The target is an ArsR family transcriptional regulator from Ligilactobacillus.

Target sequence: MTKEEKMEQIKLSFENLSQLFEVLSDQNRQHLIYTLFSLPCKSKGGVRVGEITEKTHLSRPAVSHHLKLLKQVGIVGMRKEGTKNFYYLETNTQQWHDLSELSQDIISLIQEINLGEEN

Starting minibinder: MIDFDVITDVEDDRIYIYVYTKNSVLMLYFSLEDEEEAEEYAKNNYILDYGVPVYIEVDGKITEVTLSNYSLSDLIEYAKEEFREYLSQ

Predicted starting complex, target first:
Amino acid sequence: MTKEEKMEQIKLSFENLSQLFEVLSDQNRQHLIYTLFSLPCKSKGGVRVGEITEKTHLSRPAVSHHLKLLKQVGIVGMRKEGTKNFYYLETNTQQWHDLSELSQDIISLIQEINLGEEN
Amino acid sequence: MIDFDVITDVEDDRIYIYVYTKNSVLMLYFSLEDEEEAEEYAKNNYILDYGVPVYIEVDGKITEVTLSNYSLSDLIEYAKEEFREYLSQ
């Protein structure tokens, strides 16, 4: 891959991950993601907003709003059972893979630039 | 006219309506007799022909209004209109 091709890939990755970065920048959302690690996963049926709220310092509407934002970017999933909503950490980790790839591309490009300047 | 995302939920004997913008949320909620009644009301879009105290929480402030003759669909629209009024201030 040429330097120019790698630079274009990095630009596209930033554009594609922009919403993820915006959602992850909030400390309350980071804490909520952390809280979800300790709660029932998708295969266990997920959790109710009330259960999540009890494990945080946030109000119920704040939890609901953060969950909605996390759901929009694919970090959190929701399933409905009749009138009831159950939330869980999304099992598709593609966005986390995309973030890792962006990081590796940036590292590789910086290393390539440094080697070129030594010559 | 502002277009909102809406999520409804029933937990225990309470019915919740969440109305969202990117940066804010309104929560409208009220209780019925028990979980079965709340689930049936929400599922079947029934009209309650008696006054029910309904609570609206926005930006940490809770207000109460007694409403009658509202289905869930009617309450969703009521919540949206309340949020439009709030956001216009």
């Amino acid at each position: 891959m040429t330097k120019e091709e790698k630079m274009e890939q990095i630009k596209l990755s930033f554009e594609n991950l922009s919403q993820l970065f915006e959602v992850l920048s909030d400390q309350n959302r980071q804490h909520l993601i952390y809280t979800l690690f300790s709660l029932p996963c998708k295969s266990k049926g997920g959790v109710r907003v009330g259960e999540i709220t009890e494990k945080t310092h946030l109000s119920r509407p704040a939890v609901s709003h953060h969950l909605k934002l996390l759901k929009q970017v694919g970090i959190v999933g929701m399933r409905k059972e009749g009138t009831k909503n159950f939330y869980y950490l999304e099992t598709n980790t593609q966005q986390w893979h995309d973030l890792s790839e962006l990081s590796q591309d940036i590292i590789s490009l910086i290393q390539e630039i440094n080697l070129g300047e030594e010559n | 006219m502002i277009d909102f995302d809406v999520i409804t939920d029933v937990e225990d004997d309470r019915i919740y309506i969440y109305v969202y913008t990117k940066n804010s949320v309104l929560m409208l909620y009220f209780s019925l007799e028990d979980e079965e009644e709340a689930e049936e009301y929400a599922k079947n879009n029934y009209i309650l022909d008696y006054g029910v105290p309904v609570y609206i929480e926005v930006d940490g402030k809770i207000t109460e209004v007694t409403l009658s003759n509202y289905s869930l669909s009617d309450l969703i629209e009521y919540a949206k209109e309340e949020f439009r009024e709030y956001l216009s201030q």

All structures and binding changes described here are computational predictions, not experimental observations.

## Trial 1

The binder takes glutamate in place of Asp9, proline in place of Val10 and glutamine in place of Glu39. It ranks far below the starting design, which remains the template, the best design so far.

In the template's first strand, Asp9 forms a salt bridge with target Arg48 and hydrogen-bonds to target Asn85, while Val10's backbone bonds to target Arg48 and Thr83. Glu39, in the first helix, pairs with target Lys84. The variant has no reliable pose. Plausibly, proline's missing amide hydrogen and glutamine's missing charge both hurt.

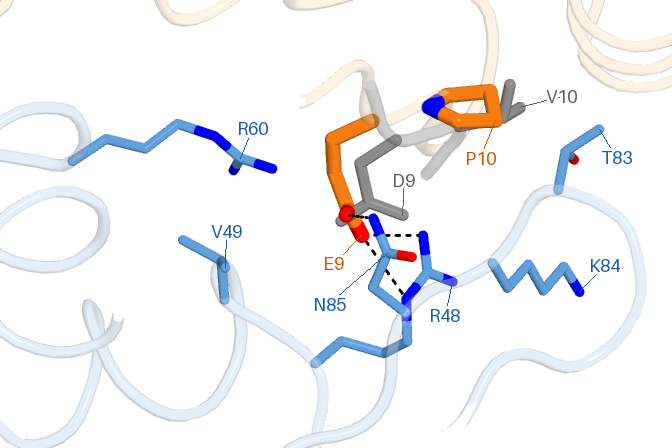
Glutamate for Asp9 and proline for Val10 near target Arg48, Thr83 and Asn85, with old side chains gray, new ones orange and target residues blue. Only one of the repeated predictions is pictured each time, with dashes for its possible hydrogen bonds; the text goes by what most predictions agree on, which may be fewer bonds.

## Trial 2

Asparagine in place of Thr8, asparagine in place of Glu11 and tyrosine in place of Glu35 are expected to reduce affinity sharply.

Position 8 keeps its backbone bond to target Asn85. Glu11 reaches target Arg48, Gly50 and Arg60, whereas the shorter, neutral asparagine only grazes the arginines. Tyr35 hydrogen-bonds to target Lys84, but the salt bridges from Glu35 and Glu39 to that lysine disappear. Lost charge pairing is the likely cost.

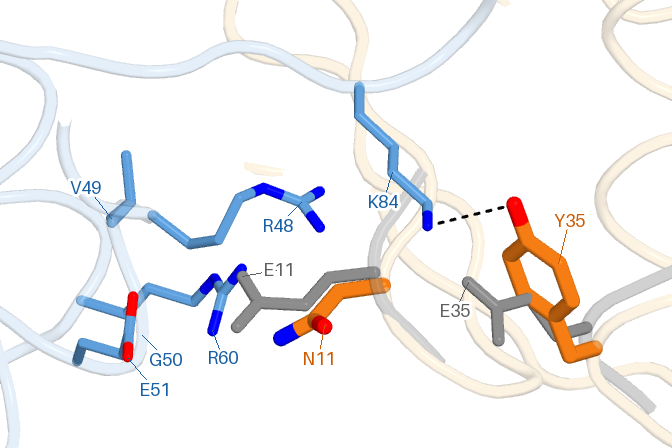
Asparagine for Glu11 and tyrosine for Glu35, with target Arg48, Arg60 and Lys84.

## Trial 3

With arginine in place of Glu35, aspartate in place of Glu39 and methionine in place of Glu57, the modelled interface deteriorates badly.

No dependable pose emerges. Arginine would put a positive charge beside target Lys84, and aspartate has less reach than glutamate. Glu57, on the fourth strand, rests against target Pro61 in the template, so its replacement may matter too.

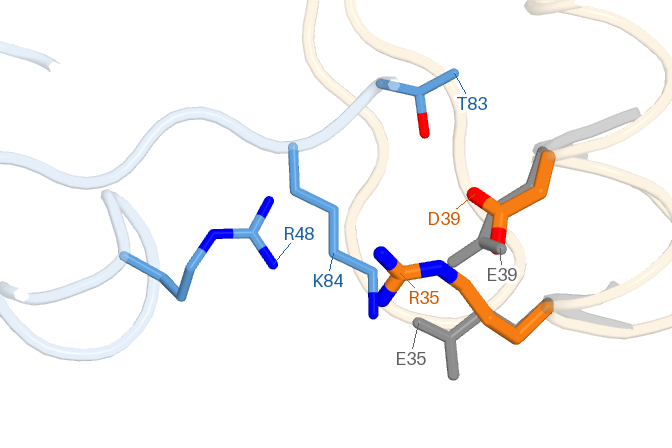
Arginine for Glu35 and aspartate for Glu39, overlaid on the template's pose near target Lys84.

## Trial 4

Glycine in place of Asp13, phenylalanine in place of Tyr20 and leucine in place of Ile47 are expected to enhance affinity. All three carry into the new template.

On the second strand, Phe20 gives up tyrosine's hydrogen bond to target Ser64 and lies against that serine, His65 and Lys68. Binder Ile7 also comes to rest on target Lys68. Loop positions 13 and 47 make no lasting contact. The hydroxyl seems dispensable, but no single change can be credited.

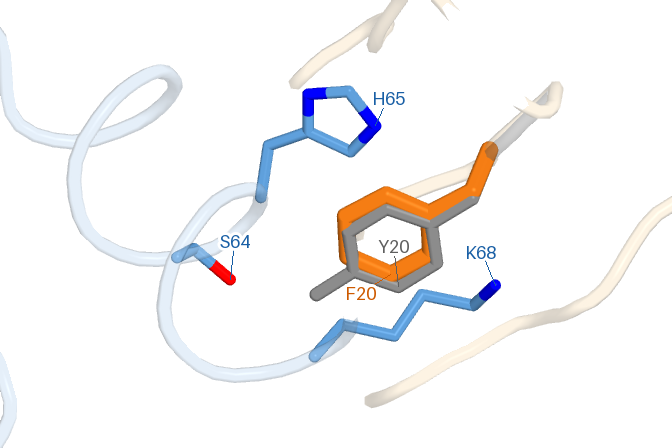
Phenylalanine for Tyr20, with target Ser64, His65 and Lys68.

## Trial 5

A variant with proline in place of Glu11, phenylalanine in place of Tyr18 and alanine in place of Ser24 is far inferior by the score.

The model cannot place it with confidence. Proline removes the charge that pairs with target Arg60 and may distort the strand, while phenylalanine lacks the hydroxyl that Tyr18 can offer the same arginine. Ser24 only skims target His65 and is a less likely cause.

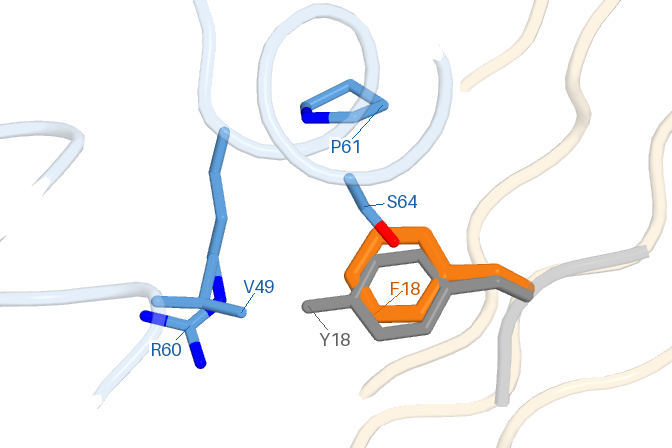
Phenylalanine for Tyr18, overlaid on the template's pose beside target Arg60, Pro61 and Ser64.

## Trial 6

Given glycine in place of Ser24, valine in place of Ala42 and lysine in place of Asp49, the modelled interaction gets stronger. This variant becomes the template.

Like alanine, Val42 sits against target Thr83, and neighbouring binder Lys43 now joins it. The larger side chain may fit the helix more snugly against this target loop, though its effect is not isolated. Gly24 still only brushes target His65, and position 49 has no stable contact.

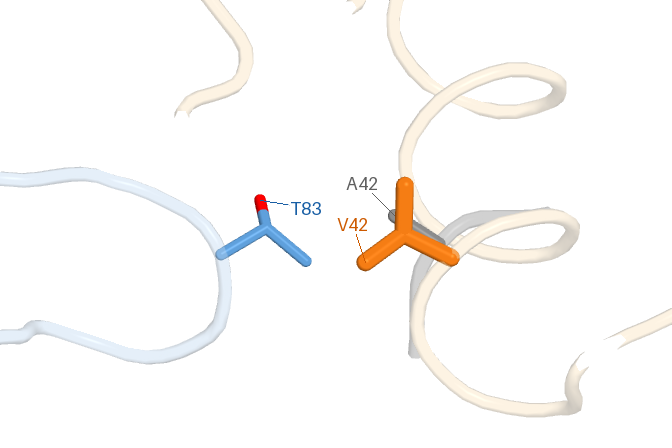
Valine for Ala42, beside target Thr83.

## Trial 7

Leucine in place of Thr21, lysine in place of Tyr70 and threonine in place of Ser71 leave the ranking about level, so the template stays.

Thr21 has only glancing contact with target His65, whereas Leu21 hydrogen-bonds to it through the backbone, which needs no particular side chain. Loop positions 70 and 71 form no steady contacts.

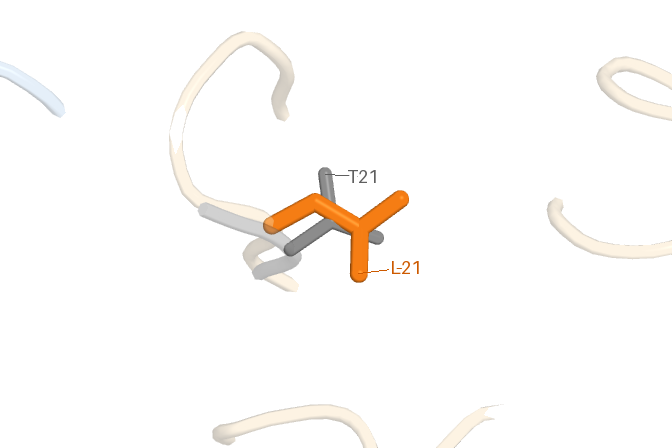
Leucine for Thr21, with no target residue near enough to draw.

## Trial 8

The modelled interaction gets much weaker with lysine in place of Val10, serine in place of Thr21 and tyrosine in place of Lys22.

The pose becomes uncertain. Thr21 and Lys22 make only marginal contacts, so suspicion falls on Val10, which nestles against target Thr83. Lysine could keep the backbone bonds, suggesting that valine's compact, strand-favoring side chain also matters.

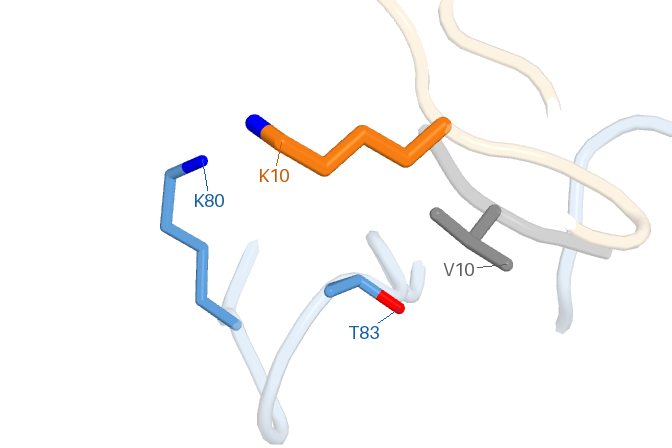
Lysine for Val10, with target Lys80 and Thr83.

## Trial 9

Methionine in place of Ile7, phenylalanine in place of Leu26 and glycine in place of Val54 have little expected effect on affinity and are not kept.

Ile7 lightly touches target Asn85 and Tyr87, and the longer methionine extends this faint contact to target Met78. Binder Tyr18 gains a hydrogen bond to target Ser64, without evident benefit. Strand positions 26 and 54 do not engage the target.

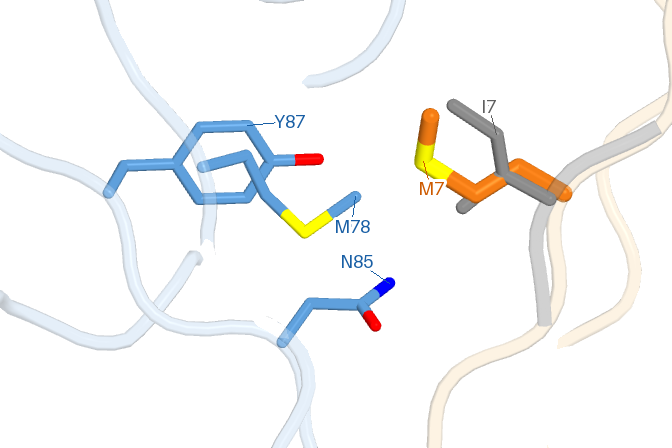
Methionine for Ile7, with target Met78, Asn85 and Tyr87.

## Trial 10

With glutamine in place of Tyr18, tyrosine in place of Asn23 and tyrosine in place of Val25, the design ranks about the same. The template stands.

Gln18 trades tyrosine's hydrogen bond to target Arg60 for bonds to target Ser64 and the Pro61 backbone. On the third strand, Tyr25 covers target Pro61 and His65 as valine does, and adds Ala62. However, binder Phe20 leaves target Ser64, and position 23 loses its slight touch on His65. Gains and losses may cancel.

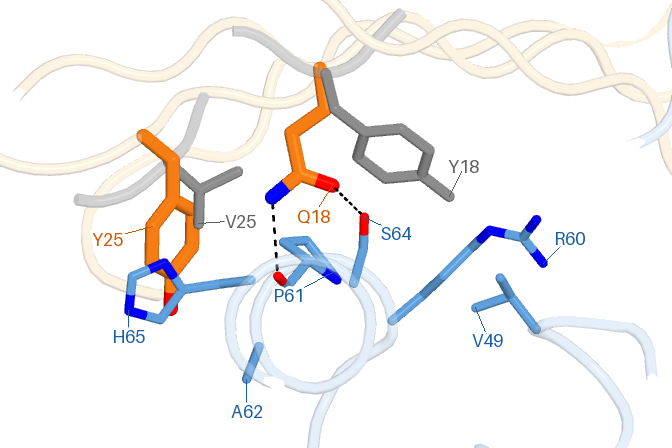
Glutamine for Tyr18 and tyrosine for Val25, with target Arg60, Pro61, Ala62, Ser64 and His65.

## Trial 11

The modelled interface holds steady with tyrosine in place of Phe20, tryptophan in place of Gly24 and isoleucine in place of Val25. None is adopted.

Tyr20 recovers its hydrogen bond to target Ser64, Ile25 extends its packing to that serine, and even bulky Trp24 merely grazes target His65. Either aromatic ring seems acceptable at position 20, another reason not to credit phenylalanine alone for trial 4.

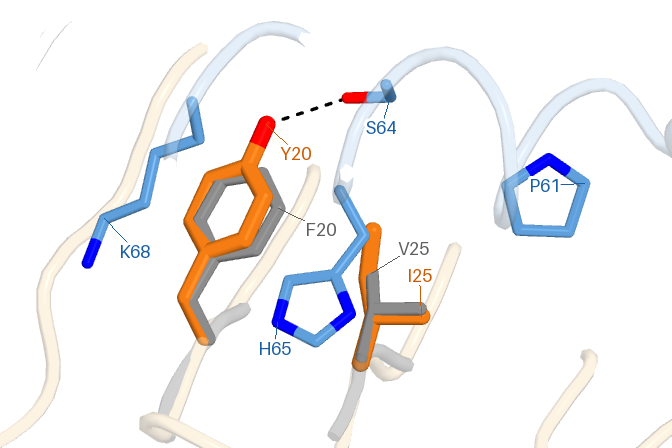
Tyrosine for Phe20 and isoleucine for Val25, with target Pro61, Ser64, His65 and Lys68.

## Trial 12

Asparagine in place of Asp34, glutamate in place of Lys43 and glycine in place of Val54 give an essentially unchanged score, and the template is retained.

Glu43 leans on target Thr83 just as lysine does, suggesting that this contact is indifferent to charge. Positions 34 and 54 stay out of steady contact.

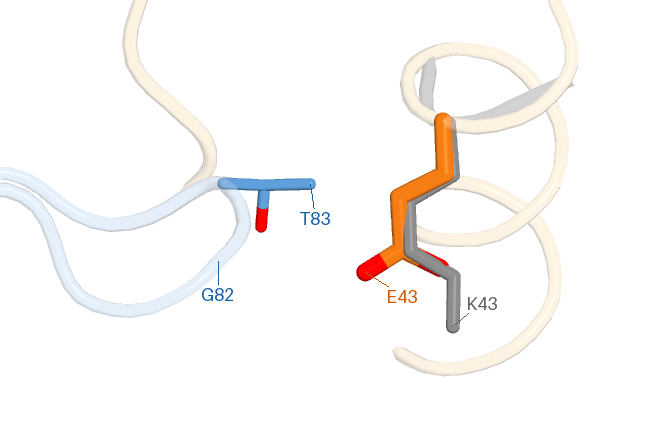
Glutamate for Lys43, with target Gly82 and Thr83.

## Trial 13

Methionine in place of Ile7, lysine in place of Ser68 and threonine in place of Ser71 leave the modelled interaction much as it is. They are not carried forward.

As in trial 9, Met7 brushes target Met78, Asn85 and Tyr87, and binder Tyr18 bonds to target Ser64. Neither serine nor its replacement holds a contact. Such light additions apparently contribute little.

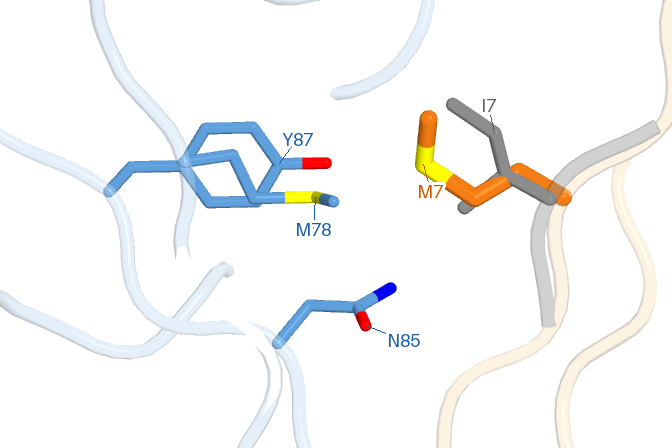
Methionine for Ile7, beside target Met78, Asn85 and Tyr87.

## Trial 14

A design with asparagine in place of Asp9, glutamate in place of Tyr16 and glutamine in place of Tyr18 ranks far lower.

No trustworthy pose is found. Asparagine cannot form Asp9's salt bridge with target Arg48, and glutamate removes the ring lying against target Arg60. Since Gln18 is tolerated in trial 10, the other two changes are likelier causes.

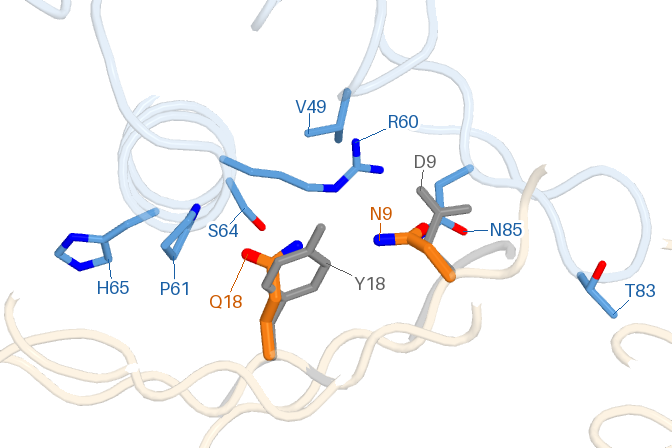
Asparagine for Asp9 and glutamine for Tyr18, overlaid on the template's pose near target Arg60, Ser64 and Asn85.

## Trial 15

Glutamate in place of Val10, threonine in place of Tyr18 and leucine in place of Glu39 are expected to reduce affinity greatly.

The binder's placement is unresolved. Leucine cannot pair with target Lys84, and threonine is probably too short for Tyr18's contacts. Variants with proline, lysine or glutamate at position 10 all fare poorly, consistent with a preference for valine, although each carries other changes.

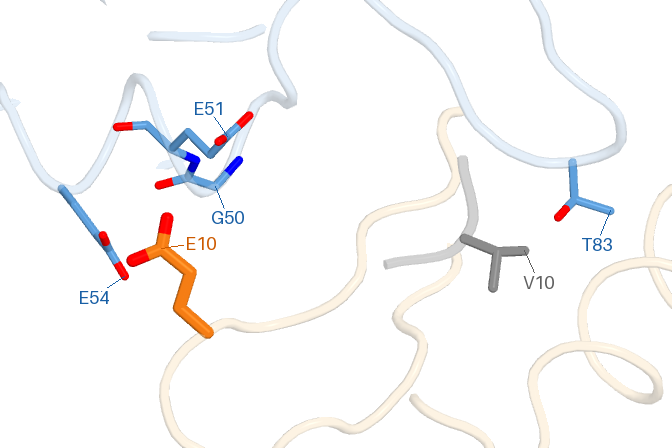
Glutamate for Val10, overlaid on the template's pose near target Glu51, Glu54 and Thr83.

## Trial 16

With arginine in place of Glu11, methionine in place of Glu35 and aspartate in place of Glu39, the modelled interface deteriorates severely.

Again there is no reliable pose. Arg11 would face target Arg48 and Arg60 with a like charge, while target Lys84 is offered only a neutral side chain and a shortened acid. Disrupting both basic patches probably explains the drop.

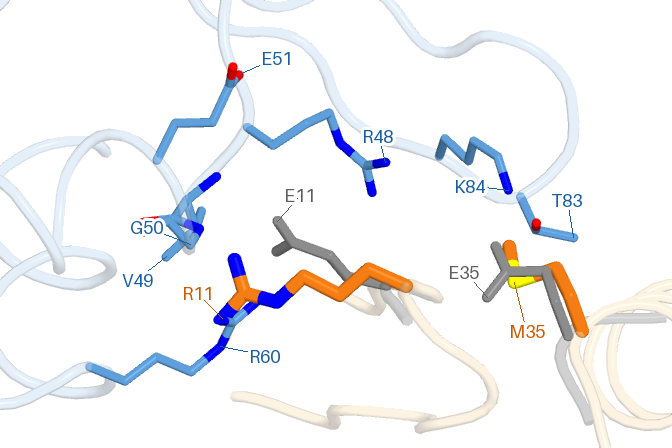
Arginine for Glu11 and methionine for Glu35, overlaid on the template's pose with target Arg48, Arg60 and Lys84.

## The best design and what the target wants

The template from trial 6 is best overall, ranking above the start with a confidently predicted interface. It carries Gly13, Phe20, Gly24, Val42, Leu47 and Lys49.

Final sequence: MIDFDVITDVEDGRIYIYVFTKNGVLMLYFSLEDEEEAEEYVKNNYLLKYGVPVYIEVDGKITEVTLSNYSLSDLIEYAKEEFREYLSQ

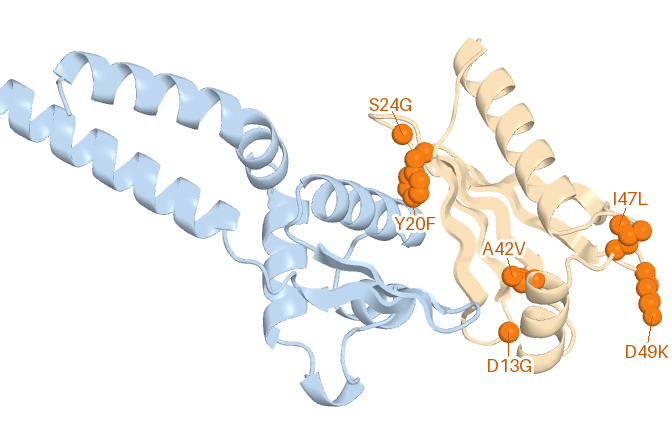
The whole final complex, with the target pale blue, the binder pale orange and side chains that differ from the start as orange spheres.

The predictions favor acids facing the target's basic residues: binder Asp9 at Arg48, Glu11 at Arg60, and Glu35 and Glu39 at Lys84. Binder Asp5 pairs with target Lys68 but is untested. Between Asp9 and Glu11, they favor compact Val10, with its backbone free to bond to target Arg48 and Thr83.

Against the target helix spanning Arg60 to Lys68, the favored binder offers aromatic and nonpolar surface from Tyr16, Phe20, Val25 and Met27, plus a long hydrogen-bonding side chain at position 18. Tyrosine at 20 and larger residues at 25 are tolerated. Valine suits position 42 beside target Thr83, while position 43 accepts either charge.

The predictions argue against proline in the first strand's contact stretch, charge at position 10, and neutralizing, reversing or resizing the key acids. Every trial altering binder position 9, 10, 11, 35 or 39 ranks far lower, though these changes always come in groups. Both improvements leave those positions intact and combine a modest change in packing with changes outside the main contacts.